The target is an acyl-homoserine-lactone synthase from bacteria, the kind of enzyme that makes the diffusible signals used in quorum sensing. The binder is a 74-residue minibinder with a short N-terminal strand, then a loop, then three helices.

Target sequence: MFNIYSVNYASMSNEKSEDLFMLRKNTFKDRLQWAVDCSDGKEVDQFDNDKTNYIFGVENGMIICGTRMIDMKYQNMLNSTFSSFFNNVNIPEGNYIESTRFFVDKERTHSLLGRKFPVTMALFLSLINYAQQHHYDGILAVASHAMMHIIRTSGWNVTVLETGVSEKR

Starting binder sequence: SIVDYNKNQALNLIRGQVRILKKEFKKDDPSMTKAEIQKAVAEQMKRLLDVLKNKFSPETMKEMKKKAKETINE

Predicted structure:
Amino acid sequence: MFNIYSVNYASMSNEKSEDLFMLRKNTFKDRLQWAVDCSDGKEVDQFDNDKTNYIFGVENGMIICGTRMIDMKYQNMLNSTFSSFFNNVNIPEGNYIESTRFFVDKERTHSLLGRKFPVTMALFLSLINYAQQHHYDGILAVASHAMMHIIRTSGWNVTVLETGVSEKR
Amino acid sequence: SIVDYNKNQALNLIRGQVRILKKEFKKDDPSMTKAEIQKAVAEQMKRLLDVLKNKFSPETMKEMKKKAKETINE
Repeated sequence: MFNIYSVNYASMSNEKSEDLFMLRKNTFKDRLQWAVDCSDGKEVDQFDNDKTNYIFGVENGMIICGTRMIDMKYQNMLNSTFSSFFNNVNIPEGNYIESTRFFVDKERTHSLLGRKFPVTMALFLSLINYAQQHHYDGILAVASHAMMHIIRTSGWNVTVLETGVSEKR
Repeated sequence: SIVDYNKNQALNLIRGQVRILKKEFKKDDPSMTKAEIQKAVAEQMKRLLDVLKNKFSPETMKEMKKKAKETINE
């Protein structure tokens, strides 16, 4: 049965962390050719630490999809890597969570869930629910143009804050 | 606001997914009738909502199911 979990970095089993970071390498380094650091077949960076939480979907013990979430009060990609962009953004005062490394493994989706199962939407709705449950005022995201097209087609009403940065809620 | 975290966004996502699925089923098999597409979309939306049933309140889940049914029948 497909289930969606949230888990803190420090609480993740070795099996799940290995699968997650290998899938991140396959997606962002191998398929999308992002400039990310990889070691031992895994993609992990300095923002994967004990302040970091993850949502991921699992079917038959295998991770299908996921995203990384970091409370904006901690160091993250927006306030560190992209701080020059983010510091120019004017958003209402409040508590925000950053979502990055959003992925869906299409081969696992098709073989384990079928081509029509809406994995992306399950993850979007789970992210909204997570932000609600933890009393966040909004979700901030880094999204490619391709991801932005998916978001807008989904019916999610989002605002582009700066070039190459978008916010989901 | 720039960031709007509310039930309306979840309902908009449900409506959007139904419309996406309708287009995808028709694209993959143009011979499908409207009724066949509606049934196929309903099956996928049921699977989605079952995954989410313990994440949202029963009231929100009822509204999401209603939105899906309304949009399927458009």

The site on the target has two halves. One is a pair of strands, running roughly G138 to A143 and V158 to E162, with W156 and N157 in the loop beside them. The other is a mostly greasy helical surface, including M121, A122, L125 and I128, with K116, F117 and P118 in a loop at its edge. The binder's strand 1 lies by the target's strands, and its helices 1 and 2 cover the helical surface. At the start, binder L13, Q17 and L48 sit over M121 and its neighbors, D28 forms a salt bridge with target K116, and R47 reaches the backbone of target L113.

All the structures and binding outcomes here come from computation, not experiment, and any of them may be wrong.

### D4Y + D28I + R47E + F56Y

For the binder carrying D4Y + D28I + R47E + F56Y, the association with the target is predicted to be disfavored relative to the running best, which is still the starting design. D4, on strand 1, has no steady target contact; Y4 packs against target Y96, L140, T159 and L161 and pairs backbone to backbone with T159. On helix 1, I28 gives up D28's salt bridge with target K116. On helix 2, E47 still touches target F117 but loses R47's hydrogen bond to the L113 backbone. Y56, in the loop after helix 2, keeps F56's contacts with L125 and N129 and adds a hydrogen bond to the L125 backbone. The whole pose also shifts. The lost polar contacts may outweigh the gains, but the four mutations can't be separated here. The starting design is kept.

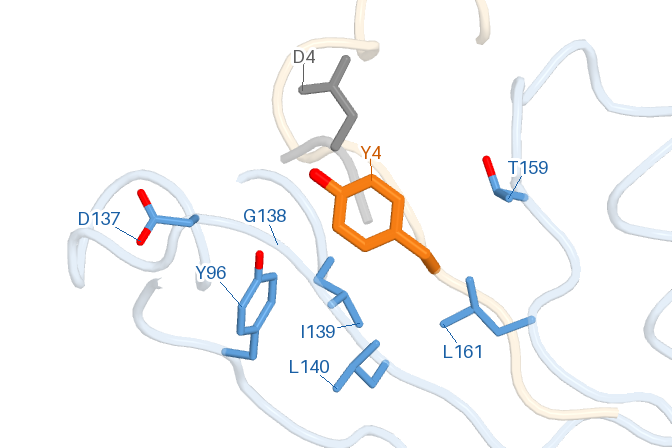
D4Y on the binder, shown with target residues Y96, D137, G138, I139, L140, T159 and L161; the old side chain is gray, the new one orange and the target blue. Dashes in these pictures mark polar contacts in a single prediction; the text goes by what most predictions agree on, which may be fewer bonds.

### L21F

For the binder in complex with the target, the L21F variant is predicted to be an affinity-neutral change. L21 sits on helix 1 and packs against the target's K116. F21 keeps that contact and adds P118. Elsewhere, the binder's E24 loses its backbone hydrogen bond to K116 and L48 loses M121, while L13 gains I128 and V51 gains F117. Both side chains are large and hydrophobic, which probably explains why the swap changes so little. The running best keeps L21.

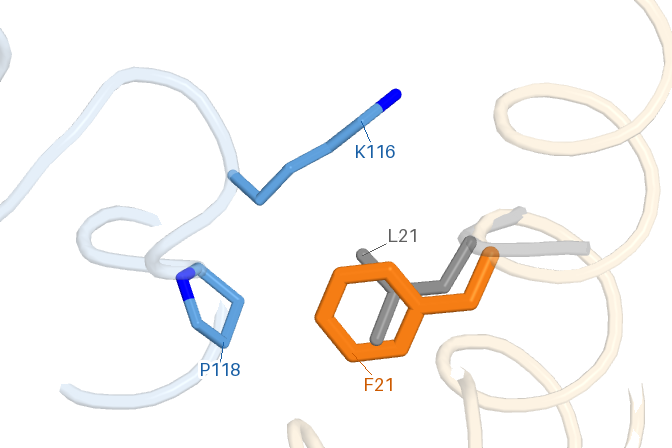
L21F on the binder, with target residues K116 and P118.

### E24Y

The E24Y variant is predicted to bind the target less tightly than the running best. E24 is one helical turn on from L21, and its backbone hydrogen-bonds to target K116. Y24 packs its ring on K116 instead, and that backbone bond is gone. Binder D28 now also packs on K116. L21F loses the same backbone bond at no predicted cost, so that loss alone is a poor explanation. More likely, a negative charge is worth having near a lysine, and tyrosine doesn't supply one. The running best keeps E24.

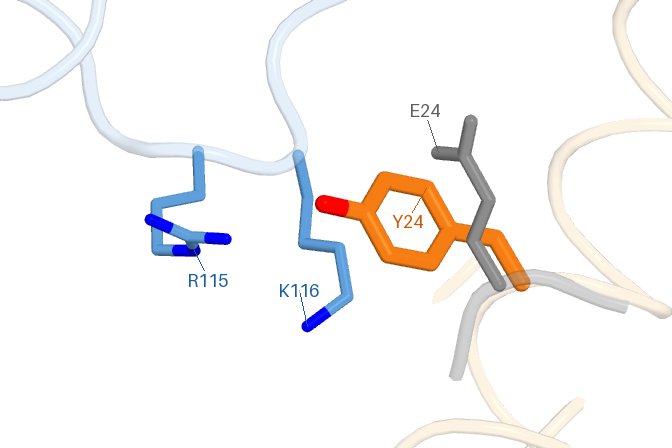
E24Y on the binder, with target residues R115 and K116.

### R47V

In silico, R47V should lower affinity for the target by a wide margin. R47, on helix 2, does two jobs: its side chain hydrogen-bonds to the backbone of target L113, and it packs on F117. V47 keeps only the F117 contact. Binder Q17 also loses P118, L21 loses K116 and E24 loses its backbone bond to K116, with small gains at L13 and L48. The likely reason is that valine is too short and has no polar group to replace the arginine's hydrogen bond. The running best keeps R47.

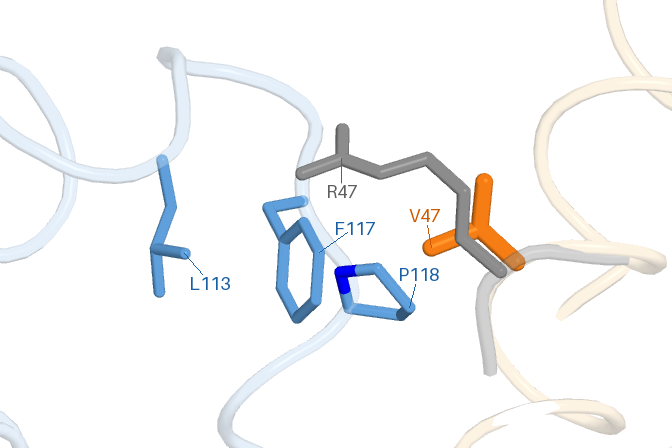
R47V on the binder, with target residues L113, F117 and P118.

### Q17L

For the binder carrying Q17L, the association with the target is predicted to be disfavored relative to the running best. Q17 faces the target from helix 1 and packs on P118 and M121. L17 touches the same two residues, so the direct contacts look unchanged. The differences are around it: binder L13 and L48 both lose M121, and L21 loses K116, while D28 gains packing on K116. Leucine may crowd its neighbors here, though the contacts only suggest this. The running best keeps Q17.

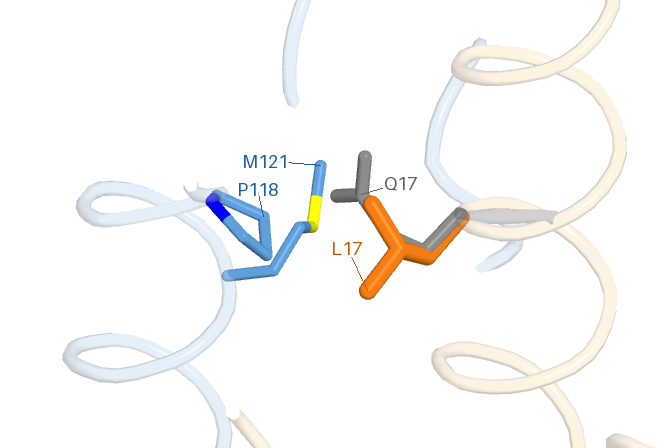
Q17L on the binder, with target residues P118 and M121.

### Q17A

For the binder in complex with the target, the Q17A variant is predicted to be an affinity-enhancing change. A17 gives up Q17's contact with target P118 and keeps the one with M121. Nearby, binder L13 gains I128, D28 adds packing on K116, and L48 loses M121. Together with Q17L, this suggests that what position 17 wants is a small side chain, not simply a greasy one. Q17A becomes the running best, so A17 is carried forward.

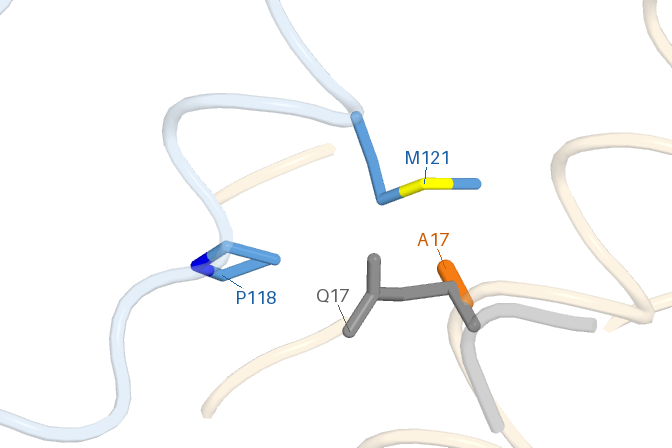
Q17A on the binder, with target residues P118 and M121.

### L21A

The L21A variant is predicted to bind the target less tightly than the running best. L21 packs on target K116 from helix 1, and A21 is left with no steady target contact. Alanine is probably too short to reach the lysine. That agrees with L21F, where a bulky side chain keeps the contact and the prediction holds level. The running best keeps L21.

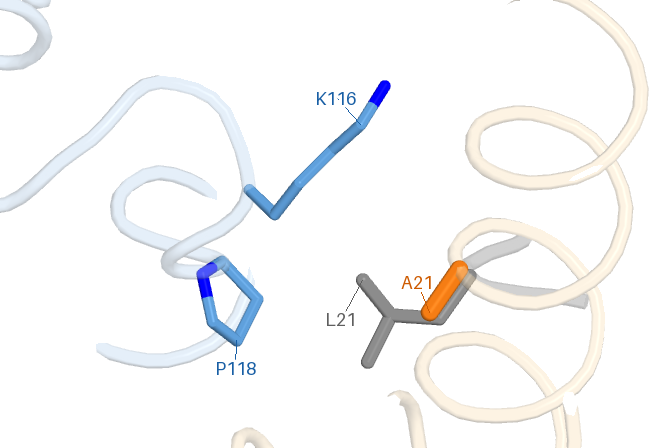
L21A on the binder, with target residues K116 and P118.

### L48W

In silico, L48W should greatly lower affinity for the target. L48 is on helix 2, and in the running best it packs on target P118 and A122. For W48 the predicted placement is too uncertain to read any contacts from. Tryptophan is much larger than leucine, so it may simply not fit between the binder's helix and the target's, but the model gives no clear picture of this. The running best keeps L48.

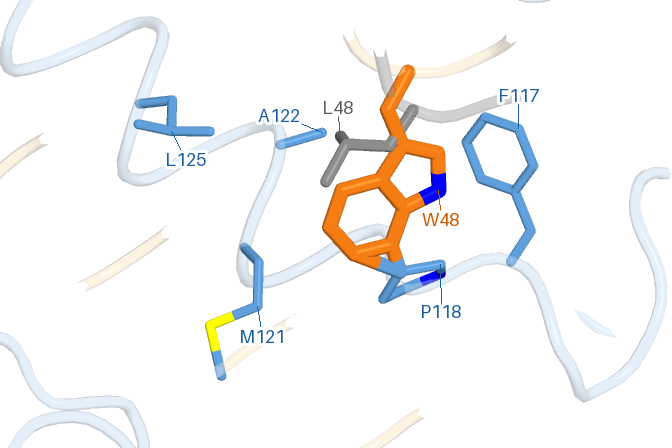
L48W on the binder, with target residues F117, P118, M121, A122 and L125.

### L48I

For the binder carrying L48I, the association with the target is predicted to be strongly disfavored relative to the running best. I48 holds on to P118 but loses L48's contact with A122, and binder L13 loses M121. Strand 1 picks up some packing, with I2 reaching L140 and L161 and V3 reaching I139. Isoleucine is as greasy as leucine and about the same size, so the shape of the side chain seems to matter here. The contacts don't fully account for so large a drop. The running best keeps L48.

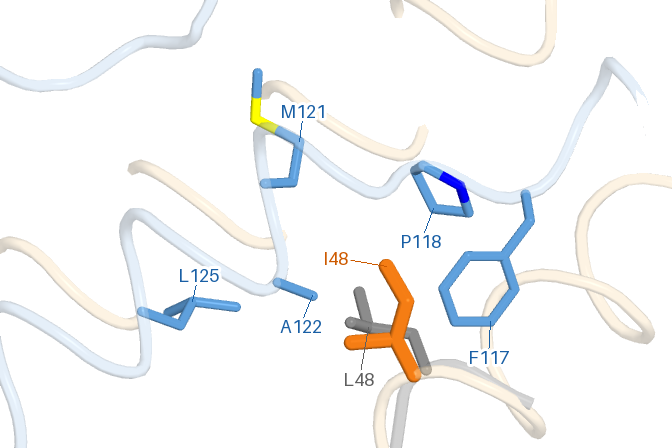
L48I on the binder, with target residues F117, P118, M121, A122 and L125.

### S1M

For the binder in complex with the target, the S1M variant is predicted to be an affinity-neutral change. S1, at the start of strand 1, has no steady target contact. M1 packs on the target's L78, F86, V89 and L161 and pairs backbone to backbone with L161. These are sensible contacts for a long hydrophobic side chain, yet the prediction doesn't move, and the contacts don't say why. The running best keeps S1.

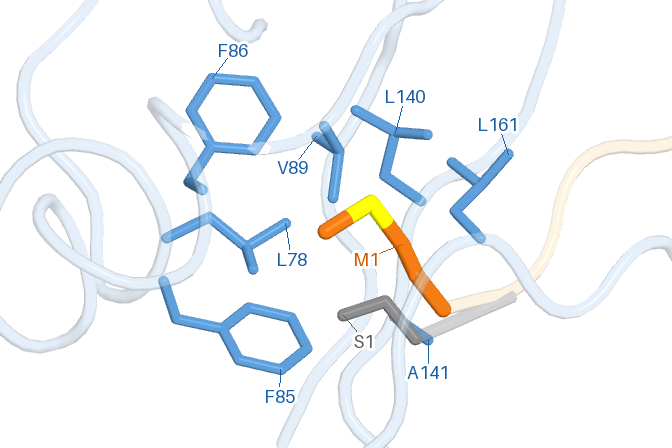
S1M on the binder, with target residues L78, F85, F86, V89, L140, A141 and L161.

### Q9G + G16Q + R47L + L48H

The Q9G + G16Q + R47L + L48H variant is predicted to bind the target far less tightly than the running best. Q9, in the loop before helix 1, packs on target W156 and N157 and hydrogen-bonds to the N157 backbone. G16, on helix 1, only grazes M121 and S154. R47 holds the L113 backbone and F117, and L48 covers P118 and A122. None of the four new residues has a reliably placed pose, so there are no new contacts to compare. The set removes side chains that could make two polar contacts and puts a polar histidine on a greasy patch, which fits the drop, but no single mutation can be blamed. The running best is unchanged.

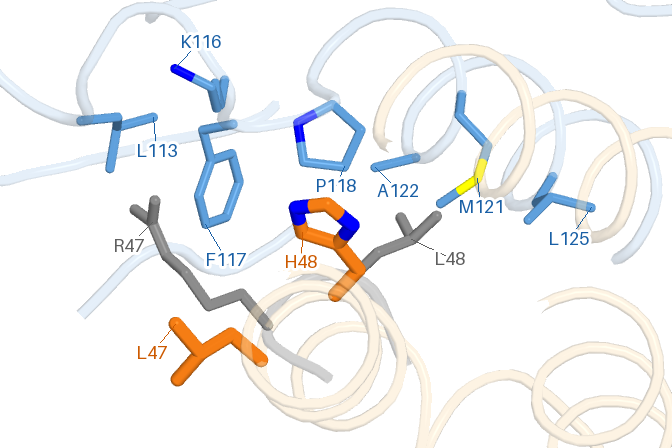
R47L and L48H on the binder, with target residues L113, K116, F117, P118, M121, A122 and L125.

### Q9L

In silico, Q9L should lower affinity for the target. L9 keeps Q9's packing on target W156 and gains I128, but it loses N157, both the packing and the hydrogen bond to its backbone. Leucine has no polar group to replace that bond, which is the likely reason for the drop. The running best keeps Q9.

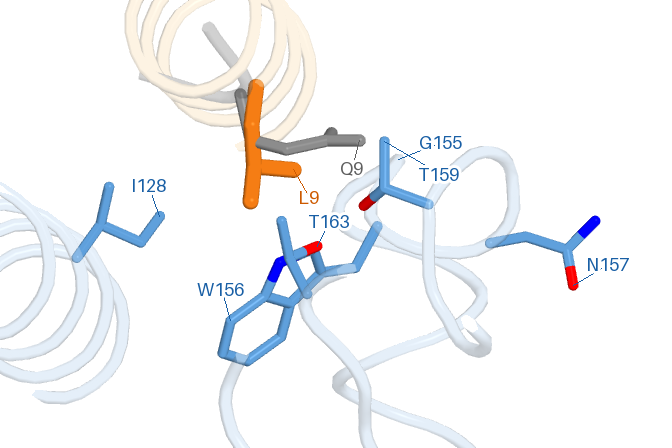
Q9L on the binder, with target residues I128, G155, W156, N157, T159 and T163.

### D4K + V51Y + L52F + K55Q

For the binder carrying D4K + V51Y + L52F + K55Q, the association with the target is predicted to be strongly disfavored relative to the running best. On strand 1, K4 gains packing on target Y96, L140 and L161 and a backbone pairing with T159, where D4 has nothing steady. On helix 2, Y51 keeps V51's contacts with F2 and I4, adding N3 and a hydrogen bond to the I4 backbone, and F52 adds A122 to L52's contact with L125. Q55, in the following loop, loses K55's grip on I4 and its backbone bonds to N129 and Q133. That loss is the clearest one in the set, but the mutations come together and none is isolated. The running best is unchanged.

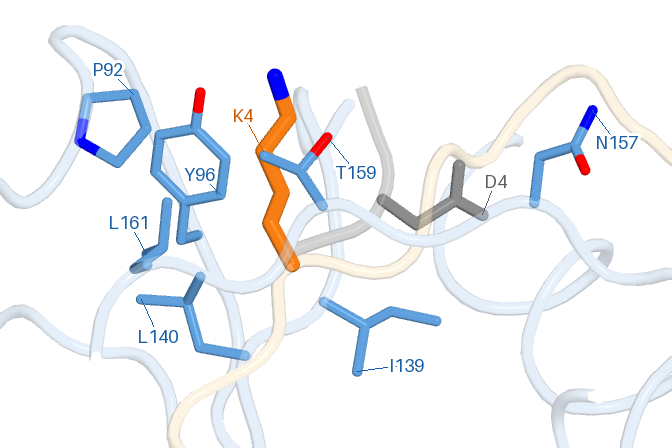
D4K on the binder, with target residues P92, Y96, I139, L140, N157, T159 and L161.

### D4E

For the binder in complex with the target, the D4E variant is predicted to be an affinity-enhancing change. D4 has no steady target contact, and E4 only brushes W156. Next to it, binder Y5 gains packing on D137. The charge is the same and the side chain is slightly longer, so the reach toward W156 may help, but contacts this thin don't really explain the gain. D4E becomes the running best, carrying E4 alongside A17.

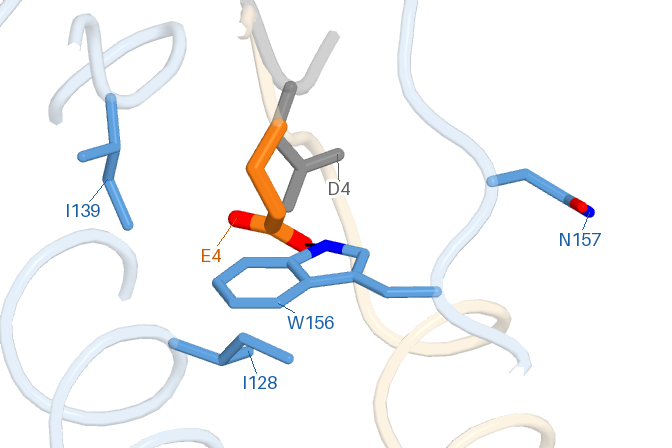
D4E on the binder, with target residues I128, I139, W156 and N157.

### L52F

The L52F variant is predicted to bind the target about as well as the running best. L52 packs on target L125 from helix 2. F52 keeps L125 and adds A122 and S126, as its larger ring would allow. At strand 1, S1 pairs with the A143 backbone and packs on M148, I2 gains L78, and Y5 loses D137. The greasy surface seems to accept either side chain. The running best keeps L52.

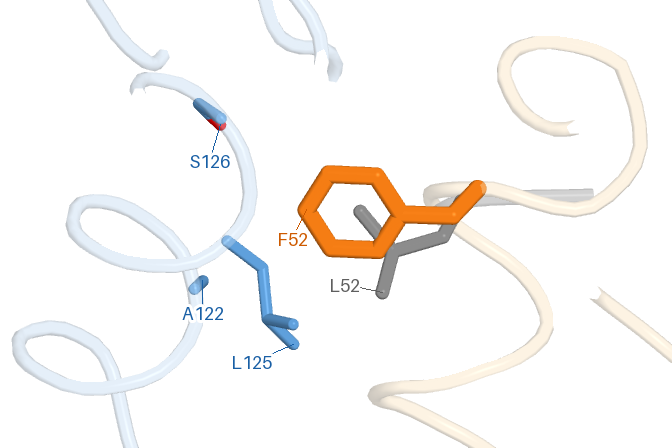
L52F on the binder, with target residues A122, L125 and S126.

### R47W

In silico, R47W should lower affinity for the target. W47 packs on both L113 and F117, so it covers the same ground as R47, but without the hydrogen bond to the L113 backbone. Binder L48 gains F117, while Y5 loses D137 and E24 loses its backbone bond to K116. As with R47V, the missing hydrogen bond is the likely reason, and a big aromatic ring doesn't make up for it. The running best keeps R47.

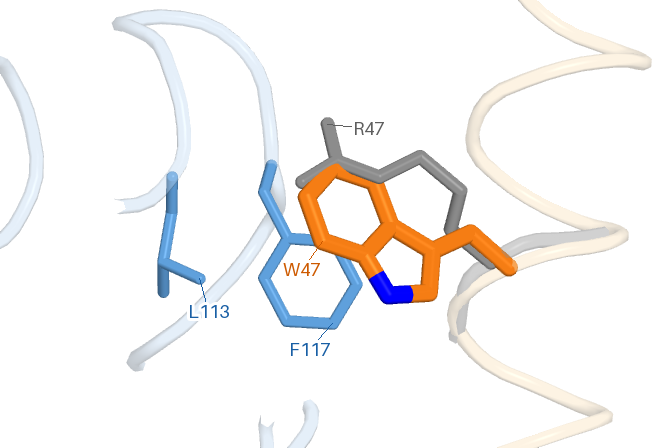
R47W on the binder, with target residues L113 and F117.

### A10N

For the binder carrying A10N, the association with the target is predicted to be on par with the running best. A10, at the start of helix 1, only grazes target L125 and I128. N10 does the same and brushes Q132 as well. Binder Y5 trades D137 for W156. With such light contact before and after, a flat result is unsurprising. The running best keeps A10.

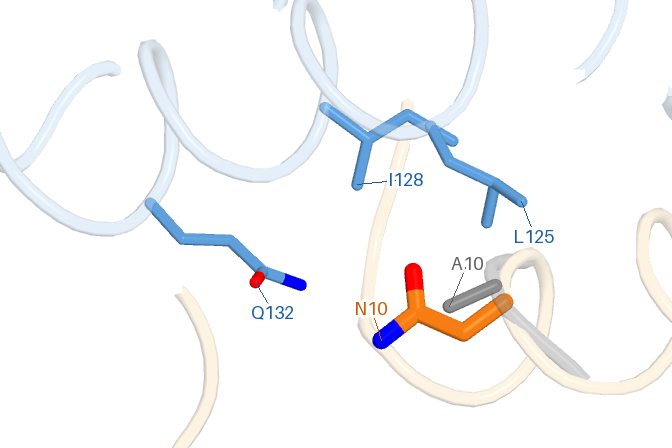
A10N on the binder, with target residues L125, I128 and Q132.

### S1M + E4H + Y5L + L52F

For the binder in complex with the target, the S1M + E4H + Y5L + L52F variant is predicted to be an affinity-enhancing change. S1 only grazes the target's strands; M1 packs on H145, M148, V160 and T163 and pairs with the backbones of A143 and V165. E4 barely meets W156; H4 packs on Y96, L140 and L161 and pairs with T159. Y5 touches D137; L5 packs on I151, W156 and V158 and pairs with I139. F52 adds A122 and S126 to L52's contact with L125. I2 also gains L78, F85 and F86. Strand 1 now looks much better seated, which may explain the gain. S1M and L52F are each neutral when tried alone, so E4H, Y5L or the combination may matter more, but no variant isolates them. This becomes the running best.

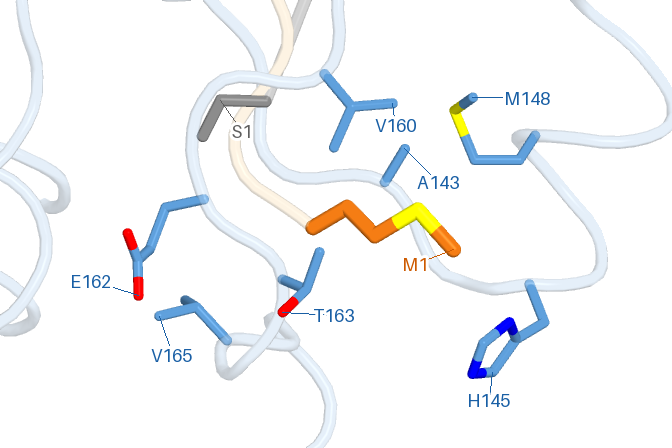
S1M on the binder, with target residues A143, H145, M148, V160, E162, T163 and V165.

### The final design

The overall best is this last variant, which carries S1M, D4H, Y5L, Q17A and L52F relative to the start. It is predicted to bind far better than the starting design.

Final binder sequence: MIVHLNKNQALNLIRGAVRILKKEFKKDDPSMTKAEIQKAVAEQMKRLLDVFKNKFSPETMKEMKKKAKETINE

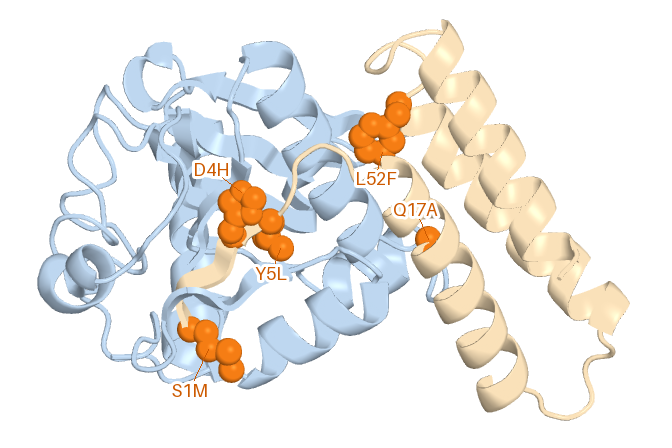
The whole final complex, with the target in pale blue, the binder in pale orange and the side chains that differ from the start as orange spheres.

### What this target wants from a binder

The predictions favor a binder that pairs a strand with the target's strands and lays two helices over its greasy helical surface. In the final model, binder positions 1 to 5 do the first job through backbone pairing and mostly hydrophobic side chains. Position 4 stays uncertain: glutamate helps alone and histidine sits in a better set, while tyrosine and lysine sit in worse ones. Leucine at position 5 is promising but never tested alone.

On the helices, the predictions favor leucine at 48, since tryptophan and isoleucine both cost a lot there, and histidine fares no better in a group. Position 17 wants something small, and alanine beats both glutamine and leucine. Position 21 wants a large hydrophobic side chain over the target's K116, either leucine or phenylalanine. Position 52 takes leucine or phenylalanine equally well.

The polar contacts at the edges are worth keeping. R47 has no good substitute among those tried, and each replacement loses the hydrogen bond to the L113 backbone or has no clear pose. Q9 is favored over leucine for its bond to the N157 backbone. Near K116, acidic residues suit the site: E24 is favored over tyrosine, and D28 makes a salt bridge, though its loss is only tested in a group. K55 likewise looks useful but is only tested in a group.

The thing to avoid is trading one of these polar contacts for more greasy surface, or adding bulk at positions 17 and 48, where the helices seem to pack closely. More contacts don't guarantee a better prediction, as S1M alone shows.